Designing a minibinder for an archaeal PIN domain protein

How do you cover a patch of hydrophobic side chains when exposed backbone and charges of both signs surround it? That is the problem posed by our site on a PIN domain-containing protein from Archaea. A binder must fit the greasy surface while offering partners to any polar groups it takes away from water.

Here is the target: METSYKVVLDTNFIMIPFQFGVDIKAELDRILGFRYELCIPESVLKELEGISKEKSKSGRAARASLEMKKDLTVIPGNGNADDALLALASKDTIICTNDKVLKEKIKRKGAPLIYLRQKKYLALD

And here is our starting design, a helical minibinder of 94 residues: QEALSRLGRRSASSREGFKRRFQLLAASDRGPEEMRDYFRFLRKLADSEEEYRDVIRLAAEALREAIEEARARGEERRARAFEEYLRIAEEFLQ

Co-folded model of the target and the binder:
């Protein structure tokens, strides 16, 4: 049996449902049309945990996002969050990010990516 | 009996299964530009041009069947949308 695609969230992406009210799971199901495993690297998880300690809107979103951790697969990732995500990018691993610099690096690799458009819906690139 | 390519197997376990799944995706509130984005995206996932073209041809087959079904049911708006998607698939095969 072929393994599922991995769809890997960056730190800001996992907070989207709580910041913008966009159901990223429903959107992924709509746009992909195939099975996938929703993942987060250890380094992104650590970054999220750091943000969750802040008394801010971002801190609240991070704390809410951590309650969703049970629905995510935590995967190995070394270095900072951006380096881990770029290293994972491949034709079998789809990175979700809105960071312009990271998006350009992933595109330069020829790897697929997903981003939030107009703060309303997910788009493929 | 033709086997489903590696890229197609990520979506379904058989060619008929792929066609059904693709028809559902095409019927879900998707416009021509989003469908074009989807076909471009699939190219990044393919191992080879041959694999990619096989999957796009299979999507085109699915659309032809869906157009016939939509017309038989009098669903002209749906049929016209699928015809636009078929033209897009054919562009990617040229």
């Amino acid at each position: 049996m072929e393994t599922s695609y991995k769809v890997v969230l960056d730190t800001n992406f996992i907070m989207i449902p709580f910041q913008f009210g966009v159901d990223i799971k429903a959107e992924l199901d709509r746009i992909l049309g195939f099975r996938y495993e929703l993942c987060i690297p250890e380094s992104v998880l650590k970054e999220l945990e750091g943000i969750s300690k802040e008394k801010s809107k971002s801190g609240r979103a991070a704390r809410a996002s951590l309650e969703m951790k049970k629905d995510l697969t935590v995967i190995p990732g070394n270095g900072n969050a951006d380096d881990a995500l770029l290293a994972l990018a491949s034709k079998d691993t789809i990175i979700c990010t809105n960071d312009k610099v990271l998006k350009e690096k992933i595109k330069r690799k020829g790897a697929p990516l997903i981003y939030l458009r107009q703060k309303k819906y997910l788009a493929l690139d | 009996q033709e086997a489903l390519s590696r890229l197609g197997r990520r979506s379904a376990s058989s060619r008929e299964g792929f066609k059904r799944r693709f028809q559902l995706l095409a019927a879900s509130d998707r416009g021509p530009e989003e469908m074009r984005d989807y076909f471009r995206f699939l190219r990044k996932l393919a191992d080879s041009e041959e694999e990619y073209r096989d999957v796009i041809r299979l999507a085109a087959e699915a659309l032809r069947e869906a157009i016939e079904e939509a017309r038989a049911r009098g669903e002209e708006r749906r049929a016209r949308a699928f015809e636009e998607y078929l033209r897009i698939a054919e562009e990617f095969l040229q």

The binder's third helix lays Y38, F41 and L45 across a patch formed by target Y5, L32, F34, I94, P112 and L124, while its first two helices bring arginines to the rim. I always identify target residues as such; all others are the binder's. Every structure and every verdict on binding is a prediction from a modeled interface, with nothing measured. Each step alters the current lead, which for now is the starting design.

Step 1. Together, L7F, R10K and R21L are predicted to destabilize the complex severely. In the lead, L7 grazes target Y5, R10 forms a salt bridge with target D92, and R21 hydrogen-bonds to the backbone of target G33. The variant has no reliable placement, so we cannot tell which change matters.

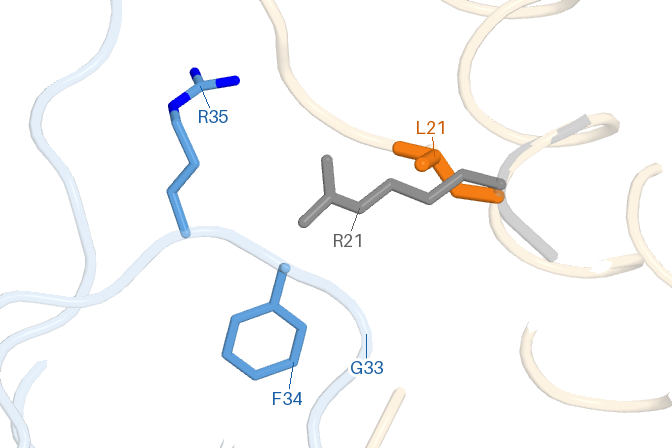
R21L, overlaid on the earlier design's pose, with the old side chain gray, the new one orange, and target G33, F34 and R35 blue. Each close-up shows one of several predicted models, with close polar atoms joined by dashes; the description keeps to bonds found in a majority of the models.

Step 2. L45F, on its own, is predicted to diminish binding sharply. The leucine nestles against target Y5, F34 and P112, whereas the phenylalanine version finds no convincing position. Both are hydrophobic, so size or shape is the likely difficulty.

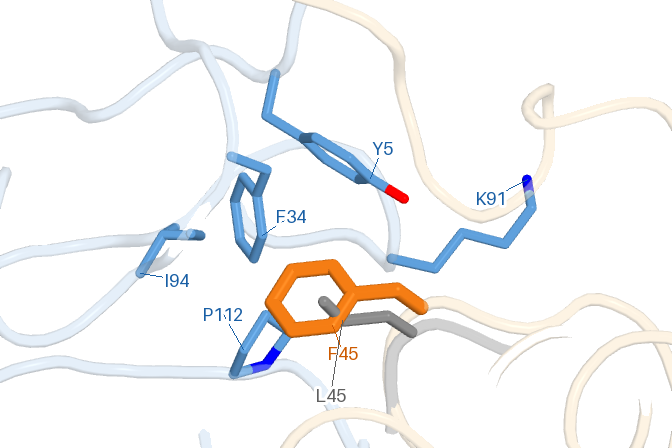
L45F among target Y5, F34, I94 and P112.

Step 3. Now take Y38W, F41Y and L45F, which are predicted to destabilize the complex greatly. All enlarge third-helix side chains that rest on the hydrophobic patch, and no dependable arrangement emerges. L45F was damaging alone, so we learn little about its companions.

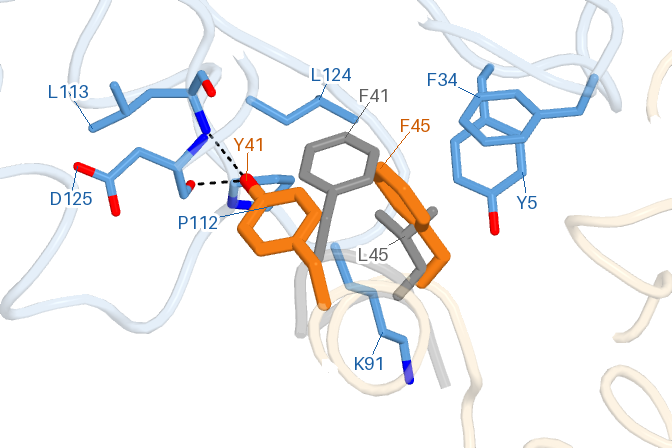
L45F and F41Y near target Y5, F34, P112 and L124.

Step 4. Pairing R21S with Y38F is predicted to diminish binding. Serine hardly reaches target G33, and phenylalanine keeps target L124 but leaves target L32. Each replacement gives up a hydrogen bond to the target's backbone, and we cannot separate their costs.

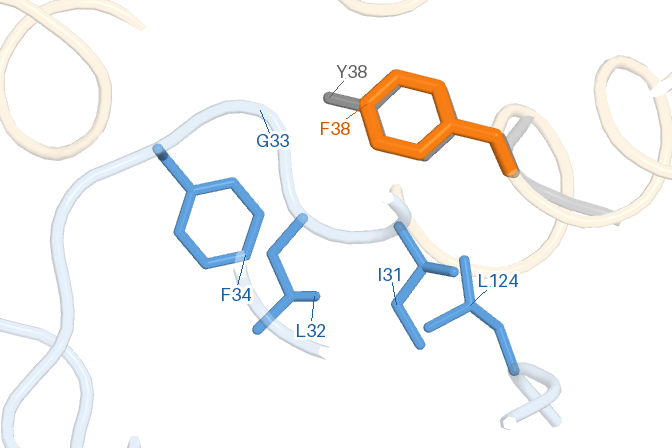
Y38F beside target L32, G33 and L124.

Step 5. S11L, G17E and Y38M are predicted to stabilize the complex, and all enter the current lead. In the first helix, leucine rests against target F34, which serine only skimmed. In the second, glutamate adds a salt bridge to target R35. Methionine keeps tyrosine's packing with target L32 and L124 without its hydrogen bond, and L45 slips off target F34. The additions plausibly outweigh those losses, though no replacement is isolated.

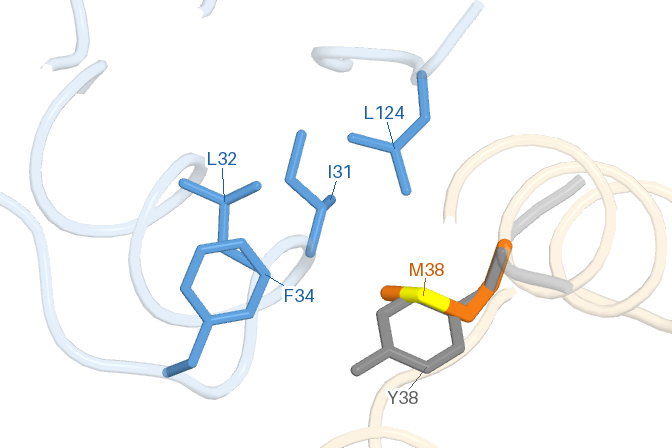
Y38M beside target L32, F34 and L124.

Step 6. At the same third-helix position, M38F is predicted to boost binding, so we carry it forward. The ring retains target L124 and gives up target L32, while L45 regains target F34. Perhaps a stiffer side chain seats the helix better than flexible methionine does.

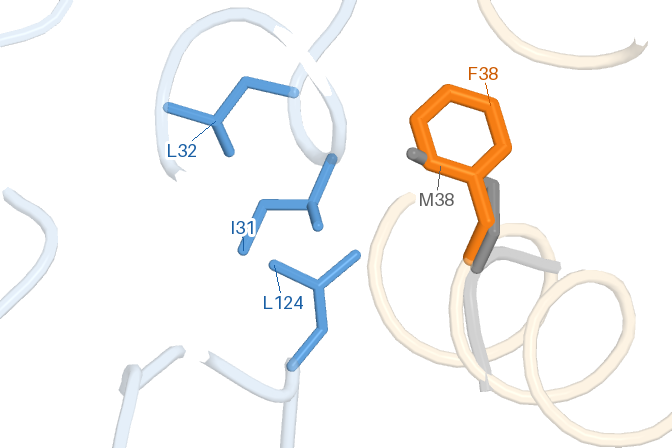
M38F with target I31, L32 and L124.

Step 7. With R10W, D29E and L45Y, the prediction is a heavily destabilized complex. D29, in a loop, made only glancing contact with target R30, but tryptophan removes the charge that paired with target D92, and tyrosine again puts a ring at position 45. Either could be responsible; there is no trustworthy structure to consult.

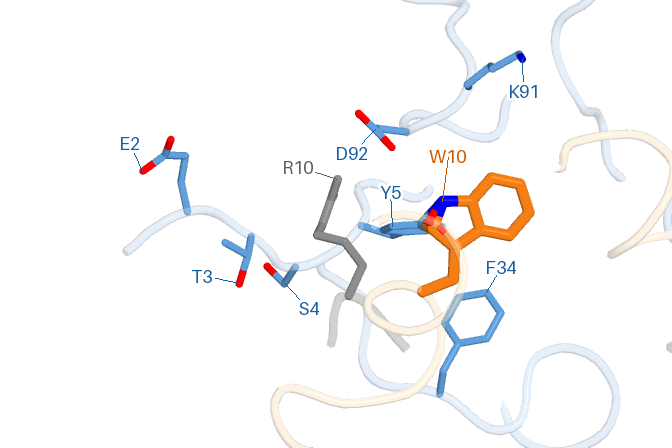
R10W near target E2, T3, Y5 and D92.

Step 8. The replacement L45M is predicted to diminish binding. Methionine still meets target Y5 and F34 but misses target P112, and neighboring F41 loses target F34. R6 and R10 gain contact with target D92, apparently without compensating. I infer that leucine's branched shape suits this hollow.

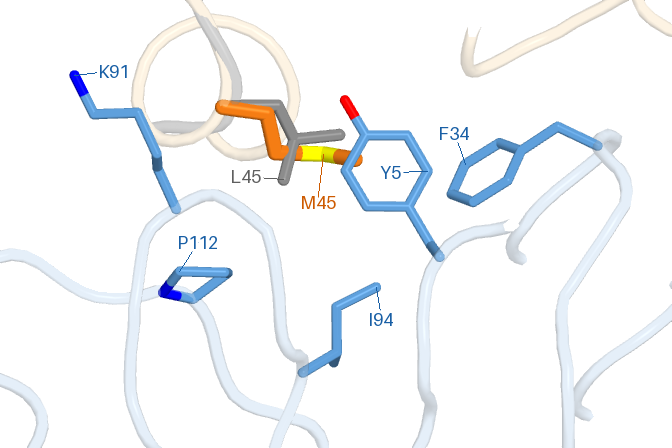
L45M among target Y5, F34 and P112.

Step 9. L45F, tried now on the current lead, is predicted to destabilize the complex severely. The ring keeps target Y5 and P112 and reaches target K91 and I94, but both it and F41 lose target F34. The extra bulk seems to disturb the surrounding packing.

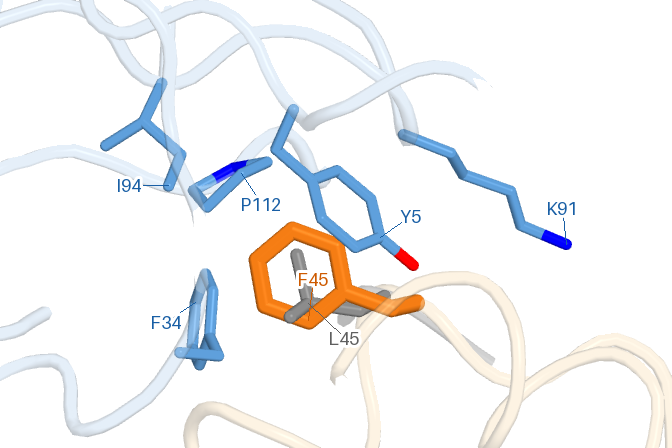
L45F with target Y5, F34, K91, I94 and P112.

Step 10. A steep fall in predicted binding follows R10E, L11Q and R21F. The variant cannot be placed with confidence, so we reason from the lead. Glutamate would face the like charge of target D92, glutamine would set a polar group against target F34, and phenylalanine would replace the arginine lying along target G33. Any of these could contribute.

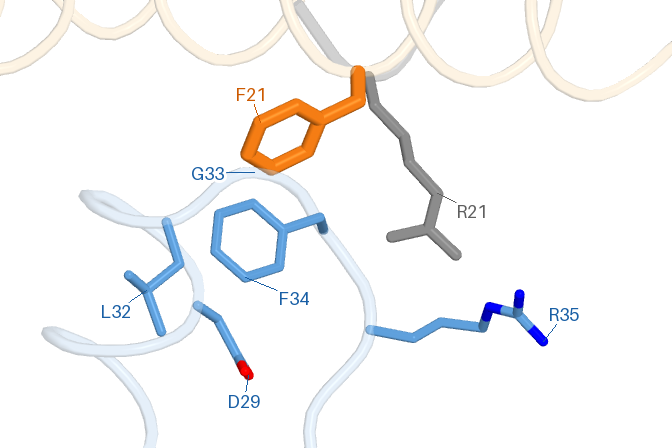
R21F, overlaid on the earlier pose, near target G33, F34 and R35.

Step 11. D47E is predicted to diminish binding drastically. This loop aspartate only brushes target K91 in the lead, and glutamate keeps its charge while adding a methylene. Yet the variant has no credible bound position. The contacts do not explain it.

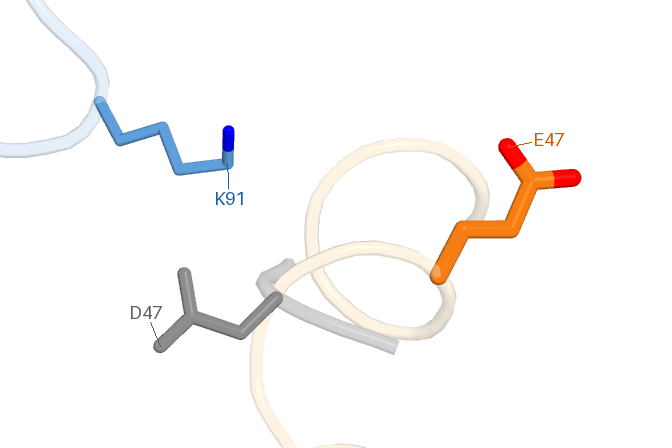
D47E, overlaid on the earlier pose, beside target K91.

Step 12. D29P and F38W are predicted to boost binding, and both pass into the current lead. Tryptophan stays against target L124 and hydrogen-bonds to the backbone of target L32, as phenylalanine's ring cannot. Proline, like the aspartate before it, scarcely meets target R30, though it may stiffen the loop. Elsewhere, L25 gains target I31 and F41 loses target F34. The hydrogen bond is an appealing explanation, but the result belongs to the pair.

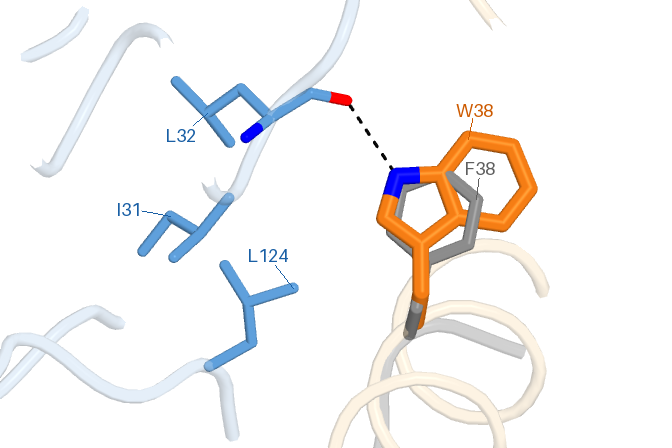
F38W with target I31, L32 and L124.

Step 13. Combining E34D, F41M and A46P is predicted to destabilize the complex greatly. The shorter aspartate loses the salt bridge to target R30. Methionine picks up target F34 but abandons target L32 and I94, while loop position 46 remains at the fringe of target K91. E17 also loses its bridge to target R35, so the damage may involve both center and rim.

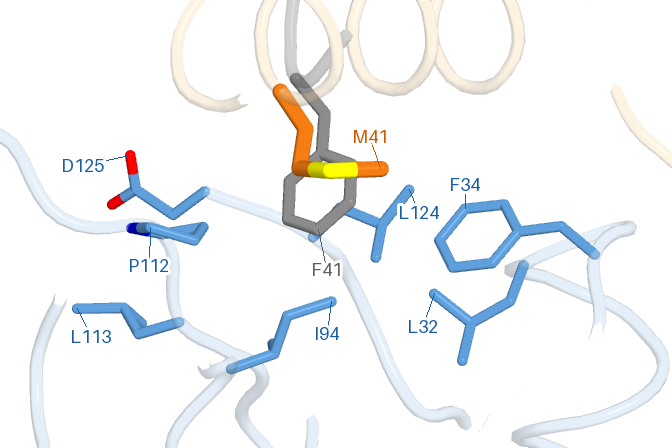
F41M among target L32, F34, I94, P112 and L124.

Step 14. Predicted binding diminishes with E34Y and D47L. Tyrosine lies against target I31 and L124 and hydrogen-bonds to the former's backbone, while leucine settles against target K91. However, the salt bridge from position 34 to target R30 disappears, and the new contacts may not repay it.

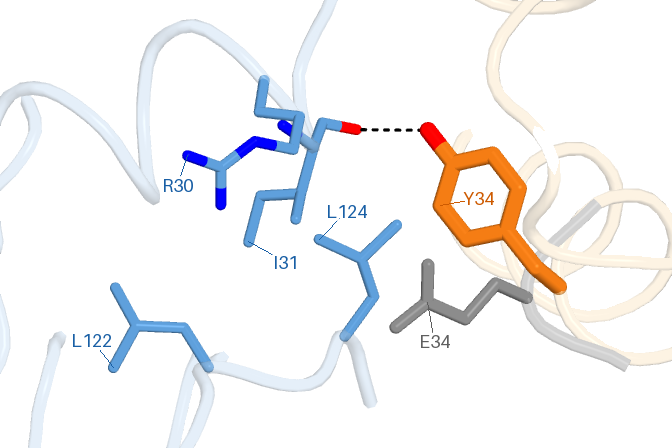
E34Y near target R30, I31 and L124.

Step 15. R10L with A46Q is predicted to diminish binding sharply. Arginine paired with target D92, hydrogen-bonded to the backbone of target T3, and lay along target E2 and Y5. Leucine offers only packing, against target Y5 and F34. Position 46 remains marginal, so I suspect the lost arginine, although this step does not isolate it.

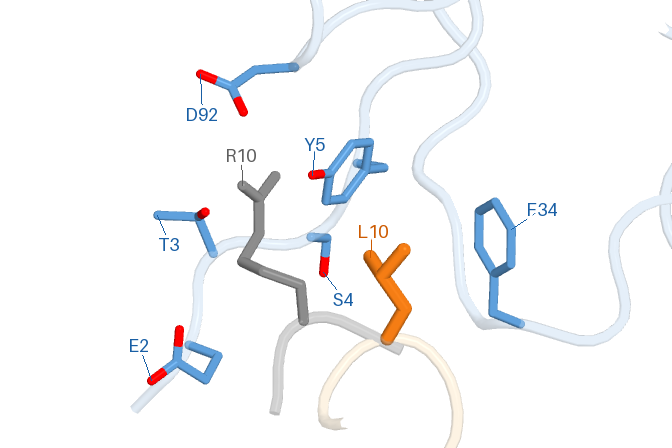
R10L among target T3, Y5, F34 and D92.

Step 16. Next, A12Y and R21L are predicted to destabilize the complex strongly. Where alanine hardly touched, the loop tyrosine covers target G33 and F34 and makes backbone hydrogen bonds with target G33 and R35. Leucine largely lets go of target G33. These contacts offer no clear explanation, although every variant replacing R21 has fared worse, always alongside other changes.

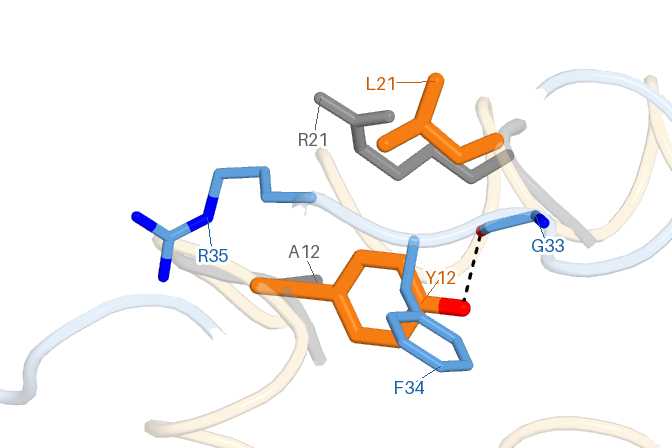
A12Y and R21L beside target G33, F34 and R35.

Step 17. By itself, E34Y is predicted to diminish binding. Tyrosine again trades the bridge to target R30 for target I31 and L124. The binder's loop residues S28 and R30 lose their packing against target R30 and Y121, respectively, and E17 parts from target R35. Glutamate may therefore help hold the wider rim in place.

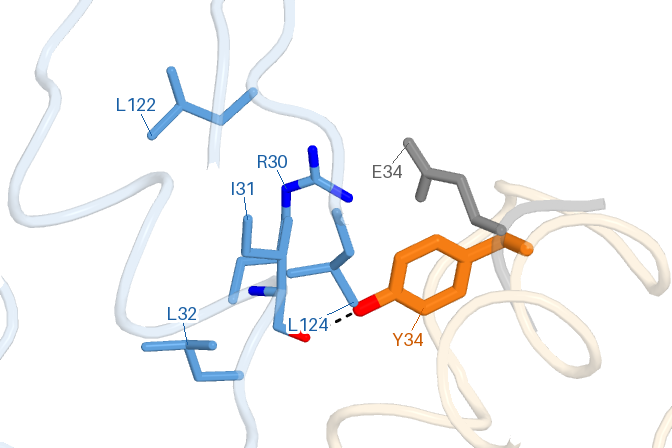
E34Y with target R30, I31, L32 and L124.

Step 18. In the second helix, L25Y is predicted to destabilize the complex. Leucine touched target I31; tyrosine also hydrogen-bonds to that residue's backbone and spreads over target L32 and G33. But the loop again loses its packing with target R30 and Y121, which suggests a local gain made at the neighbors' expense.

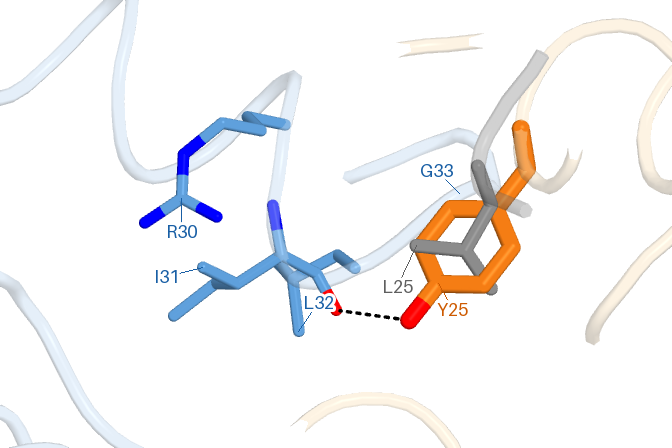
L25Y along target R30, I31, L32 and G33.

Step 19. R10H and E17K are predicted to diminish binding severely. No reliable structure results, but histidine is shorter than arginine and mostly neutral, probably a poor partner for target D92. Lysine, meanwhile, would confront target R35 with a like charge where glutamate made a salt bridge.

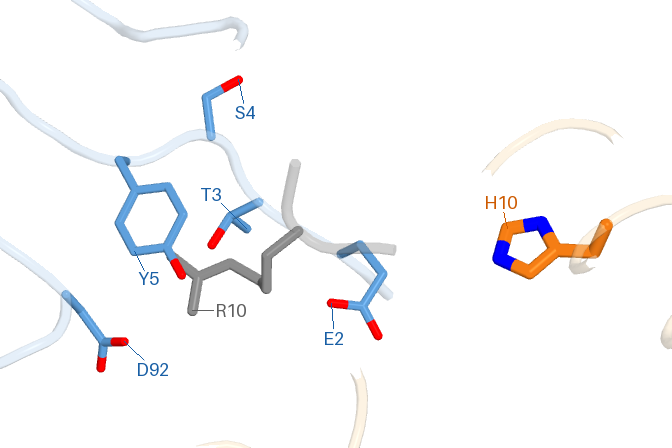
R10H, overlaid on the earlier pose, near target T3, Y5 and D92.

Our best design is thus the lead from step 12. It carries S11L, G17E, D29P and Y38W, and is predicted to bind far better than the start.

Its sequence is: QEALSRLGRRLASSREEFKRRFQLLAASPRGPEEMRDWFRFLRKLADSEEEYRDVIRLAAEALREAIEEARARGEERRARAFEEYLRIAEEFLQ

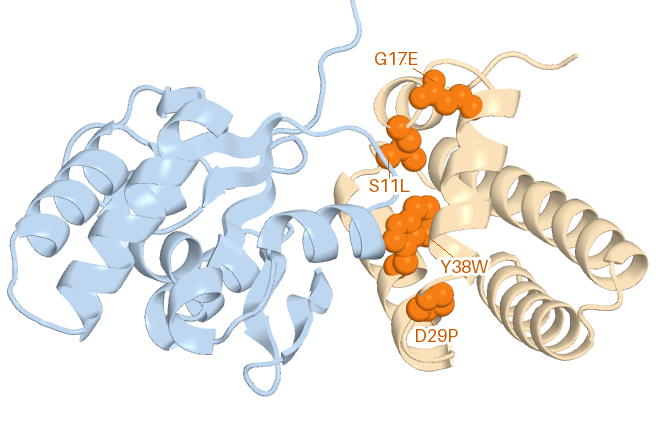
The final complex, with the target pale blue, the binder pale orange, and side chains that differ from the start as orange spheres.

So what does this target want? At the center, the predictions favor a closely fitted hydrophobic helix face: leucine at 45 against target Y5, F34 and P112, and phenylalanine at 41 against target L32, I94, P112 and L124. At 38 they favor an aromatic ring over methionine, and the best design's tryptophan also hydrogen-bonds to the backbone of target L32. Leucines at 11 and 25 extend the packing to target F34 and I31.

Around the rim, they favor complementary charges: R10 for target D92, E17 for target R35, and E34 for target R30. R9 and K44 pair with target E2 and D125, though neither was varied. R21 and D47 appear worth keeping for less obvious reasons. Remember that the evidence at 10, 11, 17, 21, 29 and 41 comes only from combined replacements.

The predictions argue against a ring or methionine at 45, glutamate at 47, and removing or reversing the paired charges. They also disfavor tyrosine at 25 or 34, where new contacts come at the price of those already holding the rim.